Biochemist: The target is a LAGLIDADG homing endonuclease from Bacillota: MYNYNSPNLNRFINRYHYAMPYLYPTTASPNCYRNNRYTTRVKSFSKDEAAAIAVLLGIDFNKSKFDLDEFWMGVNTELEHGKISSQTNVTGDDPIITGKIALAHLNEFPDYYKRLKVLEDEAKAYWNK

The starting minibinder is: QEEEEEEEFRILLRIMRNNGDRVRIFIRFAVEAFAAARRNGGSKEEIERRFKLIQRLRKRIFQ

The two are predicted to dock like this:
């Protein structure tokens, strides 16, 4: 059992504990309210969250054809696709799985999500007429 | 300064080993580090320093 009561551990936990709500699919949210991060479900990834996912995946934007803004758009697009229906939410809003899908698309075309937005806007206009 | 960063990494690694949710703890730490850089003036140098710190942390956690 590793529930330390060390001063260094408590300082570290206090420094970072307010992120816990957005990190957990939880039955109980922590009572660490600072902004909308205490919710049990990820509504969208912030740019900082997208940057963190990029680091986890080993993305080096200095060597990539796409930048953080394109990756940020990508992870949020894939998150929104999963929210259409629980039966088709294959990522389960997992940041690594979501990020890998976005990365795969951006490796095909660095402007993949800009082009996808045009496609989706045109299709929505056509089908909602 | 480097000794303080190394001590923080050891503490973070111990928390992650004990909790098992390394990805979510990593994302939380990285987001706070980026936010701290912006609170401290948001210079390009400070933001890049924080990015490199997070890259080193990733190597320690997953290596």
């Amino acid at each position: 059992m590793y529930n330390y009561n060390s001063p260094n551990l408590n300082r570290f936990i206090n420094r970072y504990h307010y992120a816990m709500p957005y990190l957990y699919p939880t039955t109980a949210s922590p009572n660490c309210y600072r902004n909308n991060r205490y919710t049990t479900r990820v509504k969208s990834f912030s740019k900082d969250e997208a940057a963190a996912i990029a680091v986890l995946l080993g993305i080096d934007f200095n060597k990539s054809k796409f930048d953080l803004d394109e990756f940020w758009m990508g992870v949020n697009t894939e998150l929104e696709h999963g929210k259409i229906s629980s039966q088709t939410n294959v990522t389960g809003d997992d940041p690594i799985i979501t990020g890998k899908i976005a990365l795969a698309h951006l490796n095909e075309f660095p402007d993949y999500y800009k082009r996808l937005k045009v496609l989706e806007d045109e299709a929505k206009a056509y089908w909602n007429k | 300064q480097e000794e303080e960063e190394e001590e923080e990494f050891r503490i973070l690694l111990r928390i992650m080993r004990n909790n098992g949710d390394r990805v979510r703890i990593f994302i939380r730490f990285a987001v706070e580090a980026f936010a701290a850089a912006r609170r401290n003036g948001g210079s390009k140098e400070e933001i890049e320093r924080r990015f490199k710190l997070i890259q080193r942390l990733r190597k320690r956690i997953f290596q």

Structural biologist: All structures and binding effects here are computed estimates that only experiments could confirm.

Biochemist: The first design gives the binder valine in place of Ile15, methionine in place of Asn18 and Arg24, and phenylalanine in place of Arg28. Ile15 touches target Phe12, Arg28 touches target Tyr18 and Ala19, and the others lack steady contacts. Is predicted binding worse?

Structural biologist: Yes, worse. Val15 keeps its partner, Met24 and Phe28 meet target Tyr22, and the binder shifts. No single replacement can be blamed. The starting design remains the baseline.

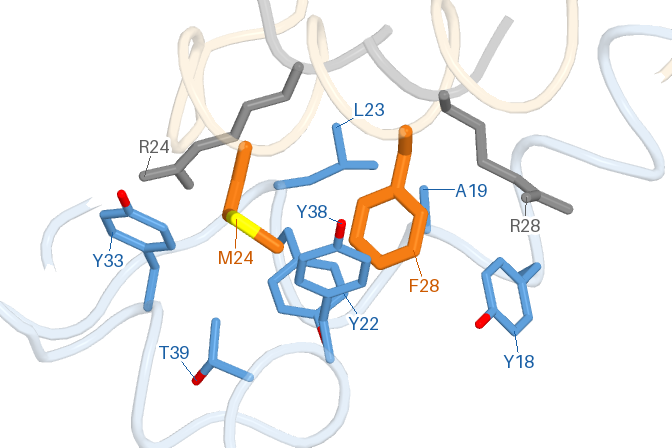
Binder Phe28 and Met24 near target Tyr18 and Tyr22, with old side chains gray, new ones orange and target residues blue. Throughout, dashed lines are the polar contacts of just the one model drawn; the text counts only contacts that most of the models share.

Biochemist: Is tyrosine in place of Phe62, which rests against target Leu56, a predicted improvement?

Structural biologist: No, a big step backward, with no reliable binding arrangement. The added hydroxyl may suit this greasy contact poorly.

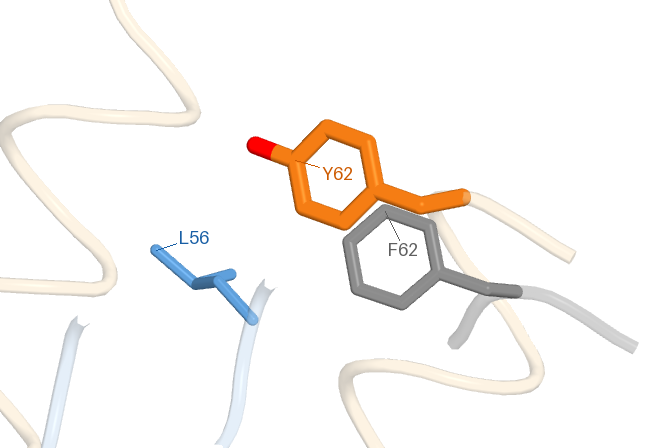
Tyrosine replacing Phe62, beside target Leu56.

Biochemist: In the first helix, Arg14 lies against target Tyr4. Is isoleucine there an expected upgrade?

Structural biologist: No, a downgrade. Ile14 meets target Tyr2 instead, and binder Glu32 stops packing on target Tyr18. Arginine's long chain may fit better.

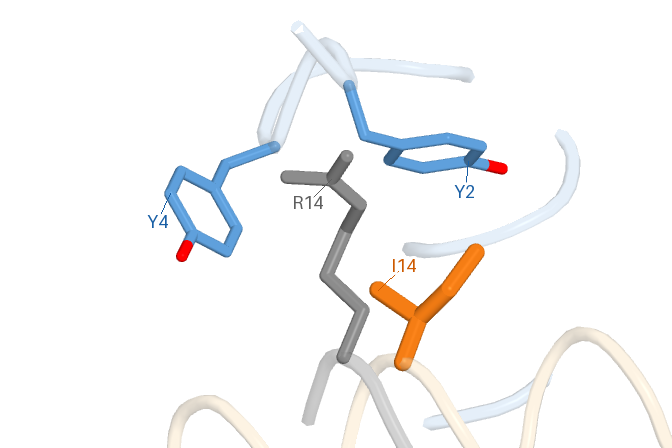
Isoleucine replacing Arg14, near target Tyr2 and Tyr4.

Biochemist: Glu8 grazes target Phe12 and Arg15. With arginine in its place, does modelled binding tighten or loosen?

Structural biologist: It loosens. Arg8 finds no steady partner, and the binder moves. Repulsion from target Arg15 is a plausible cause.

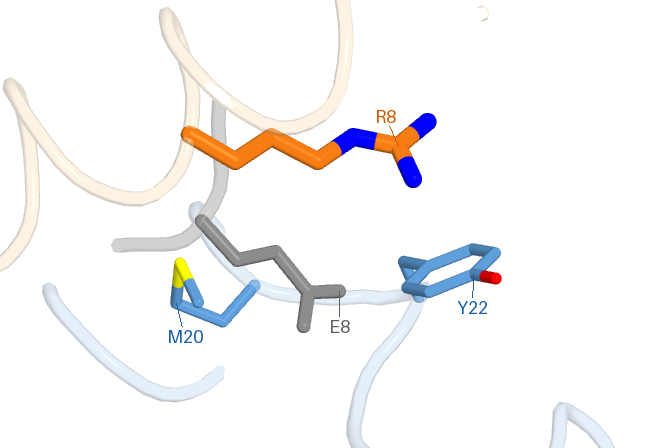
Arginine replacing Glu8, with target Met20 and Tyr22.

Biochemist: Gln55, in the third helix, touches target Val55. Does arginine in its place outperform the baseline in predicted binding?

Structural biologist: It does, and becomes the baseline. Arg55 forms a salt bridge with target Asp60. As the binder shifts, its Glu4 pairs with target Arg11 and its Arg28 hydrogen-bonds to target Tyr22. These new polar contacts probably help.

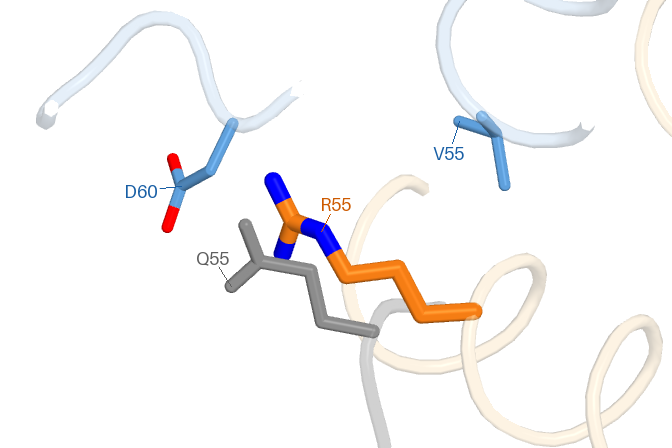
Arginine replacing Gln55, near target Val55 and Asp60.

Biochemist: Next come isoleucine in place of Phe29, tyrosine in place of Phe34, phenylalanine in place of Arg50 and glutamate in place of Ile54. Phe29 touches target Tyr18, Phe34 target Asp48 and Ala51, and Ile54 target Val55; Arg50 has no steady partner. Does predicted binding change?

Structural biologist: Yes, it weakens greatly, and no dependable complex emerges. Disrupted hydrophobic packing is plausible, but the replacements cannot be judged separately.

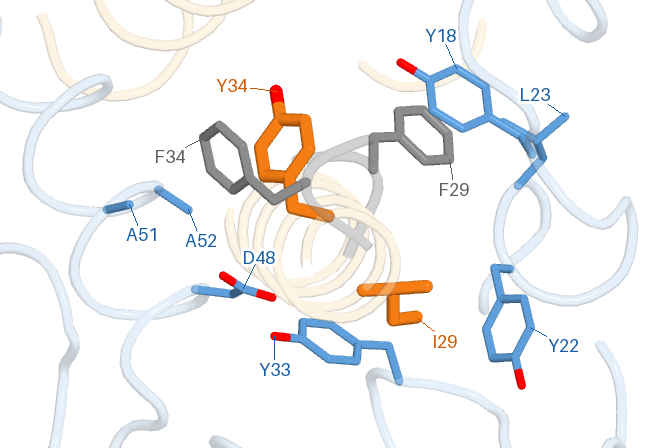
Binder Tyr34 and Ile29 on the baseline's pose, near target Tyr18, Asp48 and Ala51.

Biochemist: Arg17, in a loop, makes no lasting target contact. Is glutamine in its place expected to bind worse?

Structural biologist: Yes, far worse. Gln17 has no partner either, yet the binder shifts and its Glu4 and Arg28 lose the bonds they gained. Local contacts don't explain this.

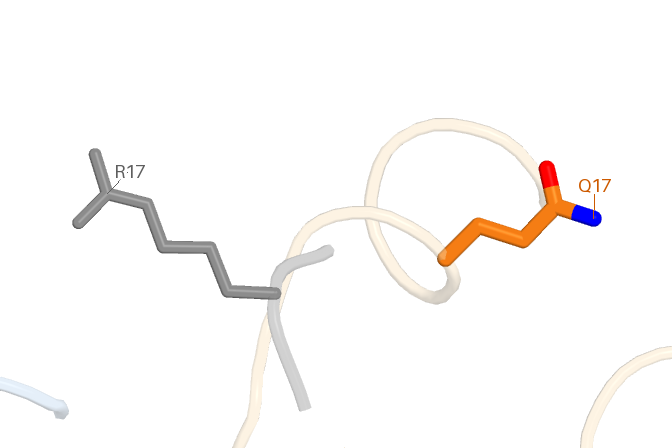
Glutamine replacing Arg17, with no target residue nearby.

Biochemist: Consider tyrosine in place of Glu8, methionine in place of Phe26, threonine in place of Ile27 and serine in place of Arg38. On the target, Glu8 touches Phe12, Phe26 touches Val55 and Leu56, Ile27 nestles among Tyr38, Glu49, Ala52, Leu56 and Pro95, and Arg38 pairs with Asp48. A predicted improvement?

Structural biologist: No, a long step backward, without a trustworthy placement. Weakening the central packing while removing a salt bridge may be too much.

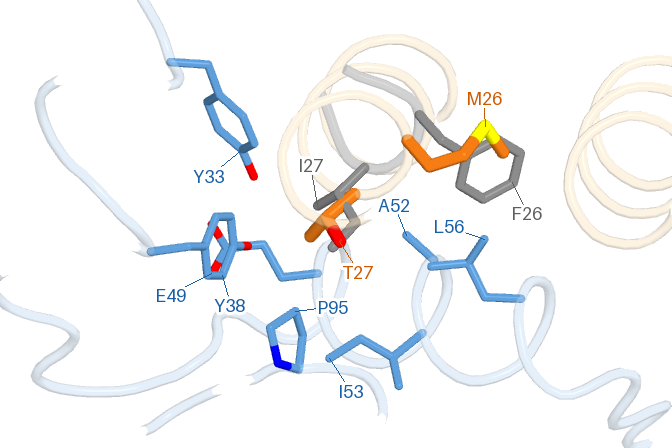
Binder Thr27 and Met26 on the baseline's pose, near target Ala52, Leu56 and Pro95.

Biochemist: Ala35, in the middle helix, only brushes target Asp48. Is leucine there a computed upgrade?

Structural biologist: No, a severe downgrade, with no convincing complex. A branched, greasy group may sit badly near that acid, though such slight contact explains little.

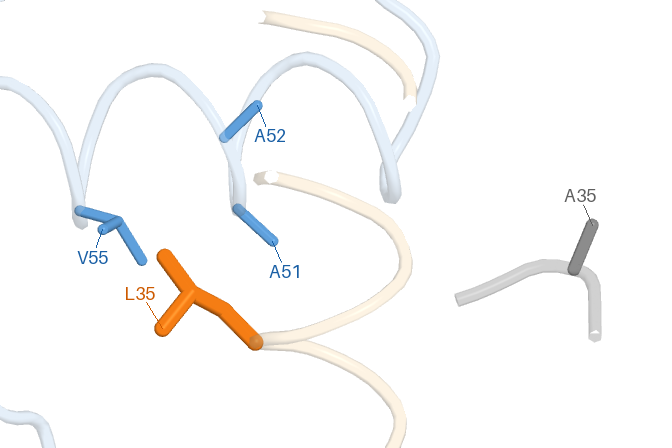
Leucine replacing Ala35 on the baseline's pose, near target Ala51, Ala52 and Val55.

Biochemist: Arg55 pairs with target Asp60. Does phenylalanine in its place tighten or loosen predicted binding?

Structural biologist: It loosens sharply. Phe55 leans on target Val55, but the salt bridge goes, as does binder Arg28's hydrogen bond. A ring apparently cannot substitute for the flexible, charged chain.

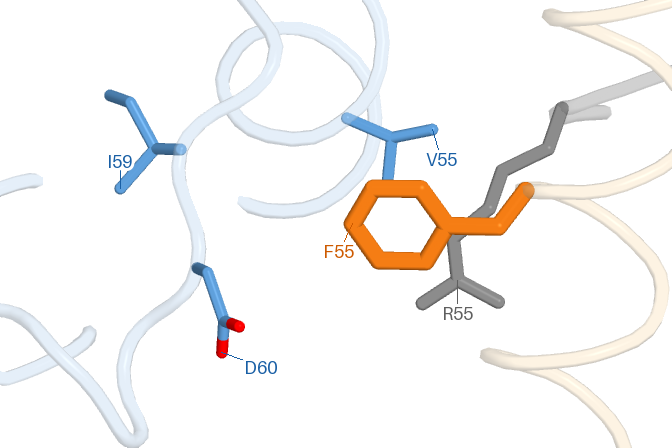
Phenylalanine replacing Arg55, near target Val55 and Asp60.

Biochemist: Arg24 lies against target Tyr38. Is leucine in its place expected to outperform the baseline?

Structural biologist: No, they are on par, so the baseline stays. Leu24 skims target Tyr22, suggesting this position is tolerant. The binder's Glu4 and Arg28 bonds vanish too, so neither looks essential.

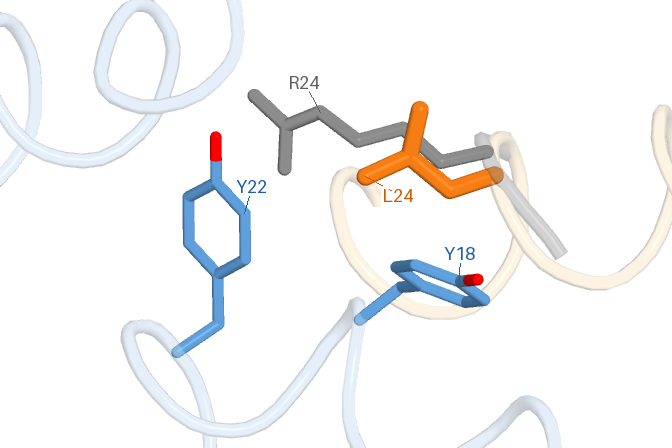
Leucine replacing Arg24, near target Tyr18 and Tyr22.

Biochemist: Take methionine in place of Glu8, lysine in place of Ile11, tyrosine in place of Arg24 and leucine in place of Phe29. The originals touch target Phe12, Leu9, Tyr38 and Tyr18, respectively. Any predicted effect?

Structural biologist: Yes, binding weakens. In a shifted arrangement, Met8 meets target Tyr4 and Leu9, Tyr24 keeps target Tyr38, and Leu29 reaches target Phe12. Lys11 merely grazes target Asn10, so lost packing there may contribute.

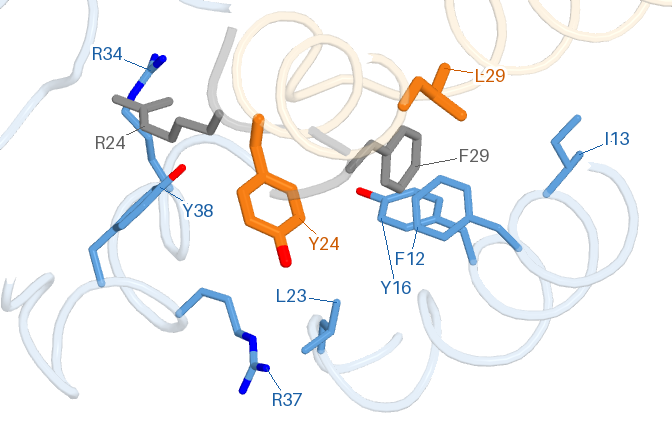
Binder Tyr24 and Leu29 near target Tyr38 and Phe12.

Biochemist: Val31 sits against target Asp48 and Glu49. Does leucine there make modelled binding worse?

Structural biologist: Yes, much worse, with no settled placement. The longer side chain probably crowds the target helix.

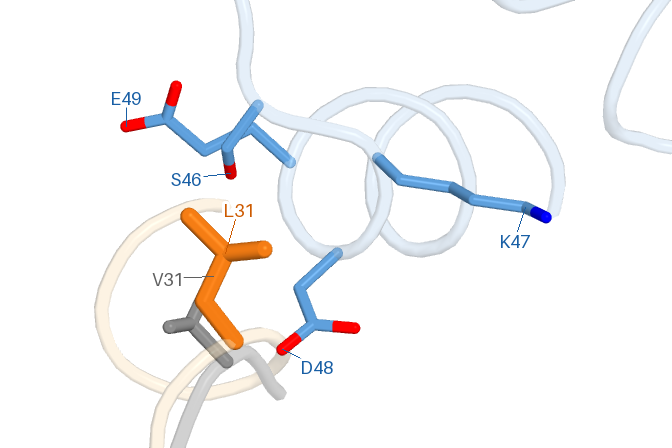
Leucine replacing Val31 on the baseline's pose, beside target Asp48 and Glu49.

Biochemist: What about serine in place of Ile25, lysine in place of Ile27, isoleucine in place of Phe29 and phenylalanine in place of Leu57? Ile25 grazes target Tyr22, Ile27 fills the patch around target Ala52, Phe29 touches target Tyr18, and Leu57 has no steady partner. A predicted improvement?

Structural biologist: No, a major step backward, with no credible complex. Burying lysine in a largely hydrophobic patch is one suspect among several.

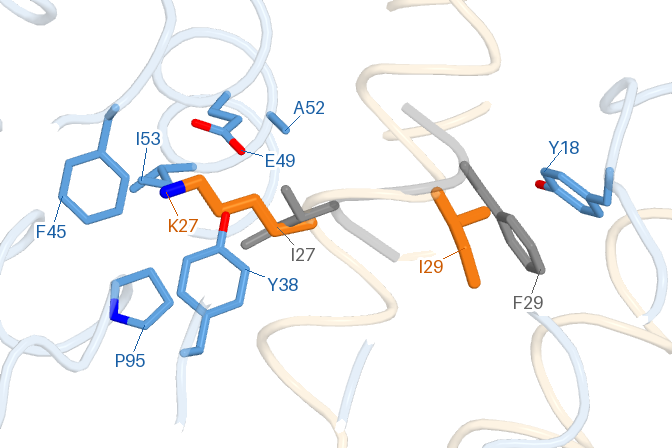
Binder Lys27 and Ile29 on the baseline's pose, near target Tyr18, Ala52 and Pro95.

Biochemist: Now proline in place of Asn19, alanine in place of Val31, arginine in place of Ala35 and phenylalanine in place of Leu53. On the target, Val31 touches Asp48 and Glu49, Ala35 brushes Asp48 and Leu53 touches Tyr16; the loop's Asn19 has no steady contact. An expected upgrade?

Structural biologist: Yes, a large one, and the new baseline. Ala31 keeps both neighbours, Arg35 only brushes target Asp48, and Pro19 and Phe53 lack steady partners. The binder resettles, bringing its Glu8 and Leu12 onto target Tyr16. The smaller Ala31 may allow a closer fit, but the credit belongs to the whole set.

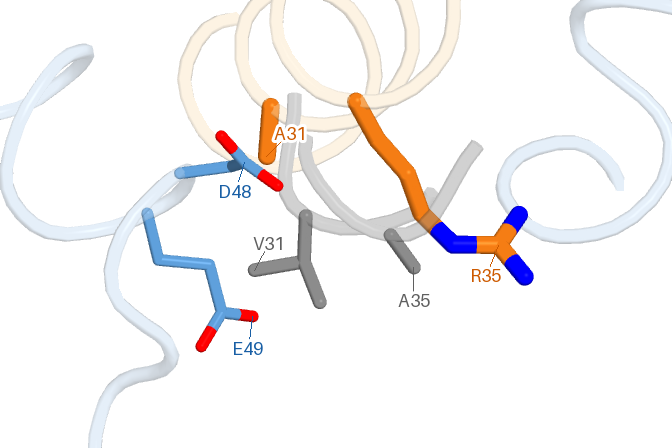
Binder Ala31 and Arg35 beside target Asp48 and Glu49.

Biochemist: Here Arg55 rests against target Val55. With phenylalanine in its place on this baseline, is predicted binding tighter or looser?

Structural biologist: Far looser. Phe55 keeps that contact, but the binder shifts and its Glu4 and Glu8 lose their salt bridges. Arginine's advantage therefore seems to go beyond pairing with target Asp60.

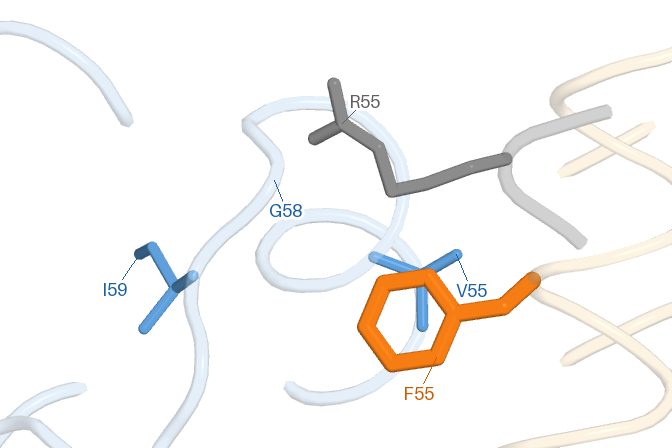
Phenylalanine replacing Arg55, near target Val55 and Ile59.

Biochemist: Glu8 now touches target Phe12, pairs with target Arg15 and hydrogen-bonds to target Tyr16. Is isoleucine in its place predicted to outperform the baseline?

Structural biologist: No, it underperforms. Ile8 holds nothing steadily, and binder Ile11 and Leu12 leave target Phe12, although Arg55 regains target Asp60. Glutamate's polar bonds probably help position the first helix.

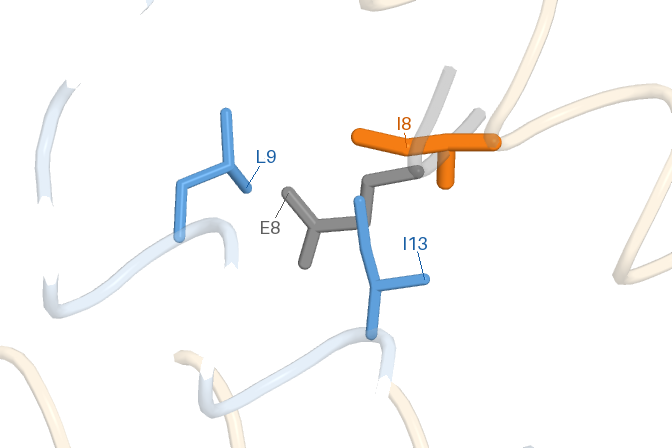
Isoleucine replacing Glu8, near target Leu9 and Ile13.

Biochemist: Which design is best overall, and what does this target want?

Structural biologist: The best carries Pro19, Ala31, Arg35, Phe53 and Arg55, and is predicted to bind far better than the start: QEEEEEEEFRILLRIMRNPGDRVRIFIRFAAEAFRAARRNGGSKEEIERRFKFIRRLRKRIFQ

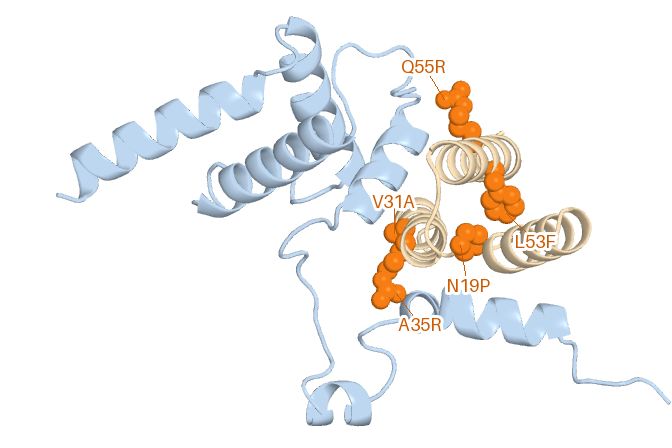
The final complex, target pale blue and binder pale orange, with side chains changed from the start as orange spheres.

Structural biologist: The predictions favor hydrophobic side chains on two target surfaces. Binder Phe26, Ile27, Phe51, Ile54 and Phe62 cover the patch around target Ala52, Val55 and Leu56, while binder Ile11, Leu12, Ile15 and Phe29 cover target Phe12, Tyr16 and Leu23. Many of these roles are inferred from contacts alone.

Around that packing, they favor complementary charges: binder Glu8 facing target Arg15, and binder Arg28 and Arg38 facing target Glu49 and Asp48. They also favor a small side chain at binder position 31 and arginine at 14, 17 and 55, while position 24 accepts leucine. In the binder, they argue against leucine at 31 or 35, tyrosine at 62, phenylalanine at 55, and giving up the acid at 8.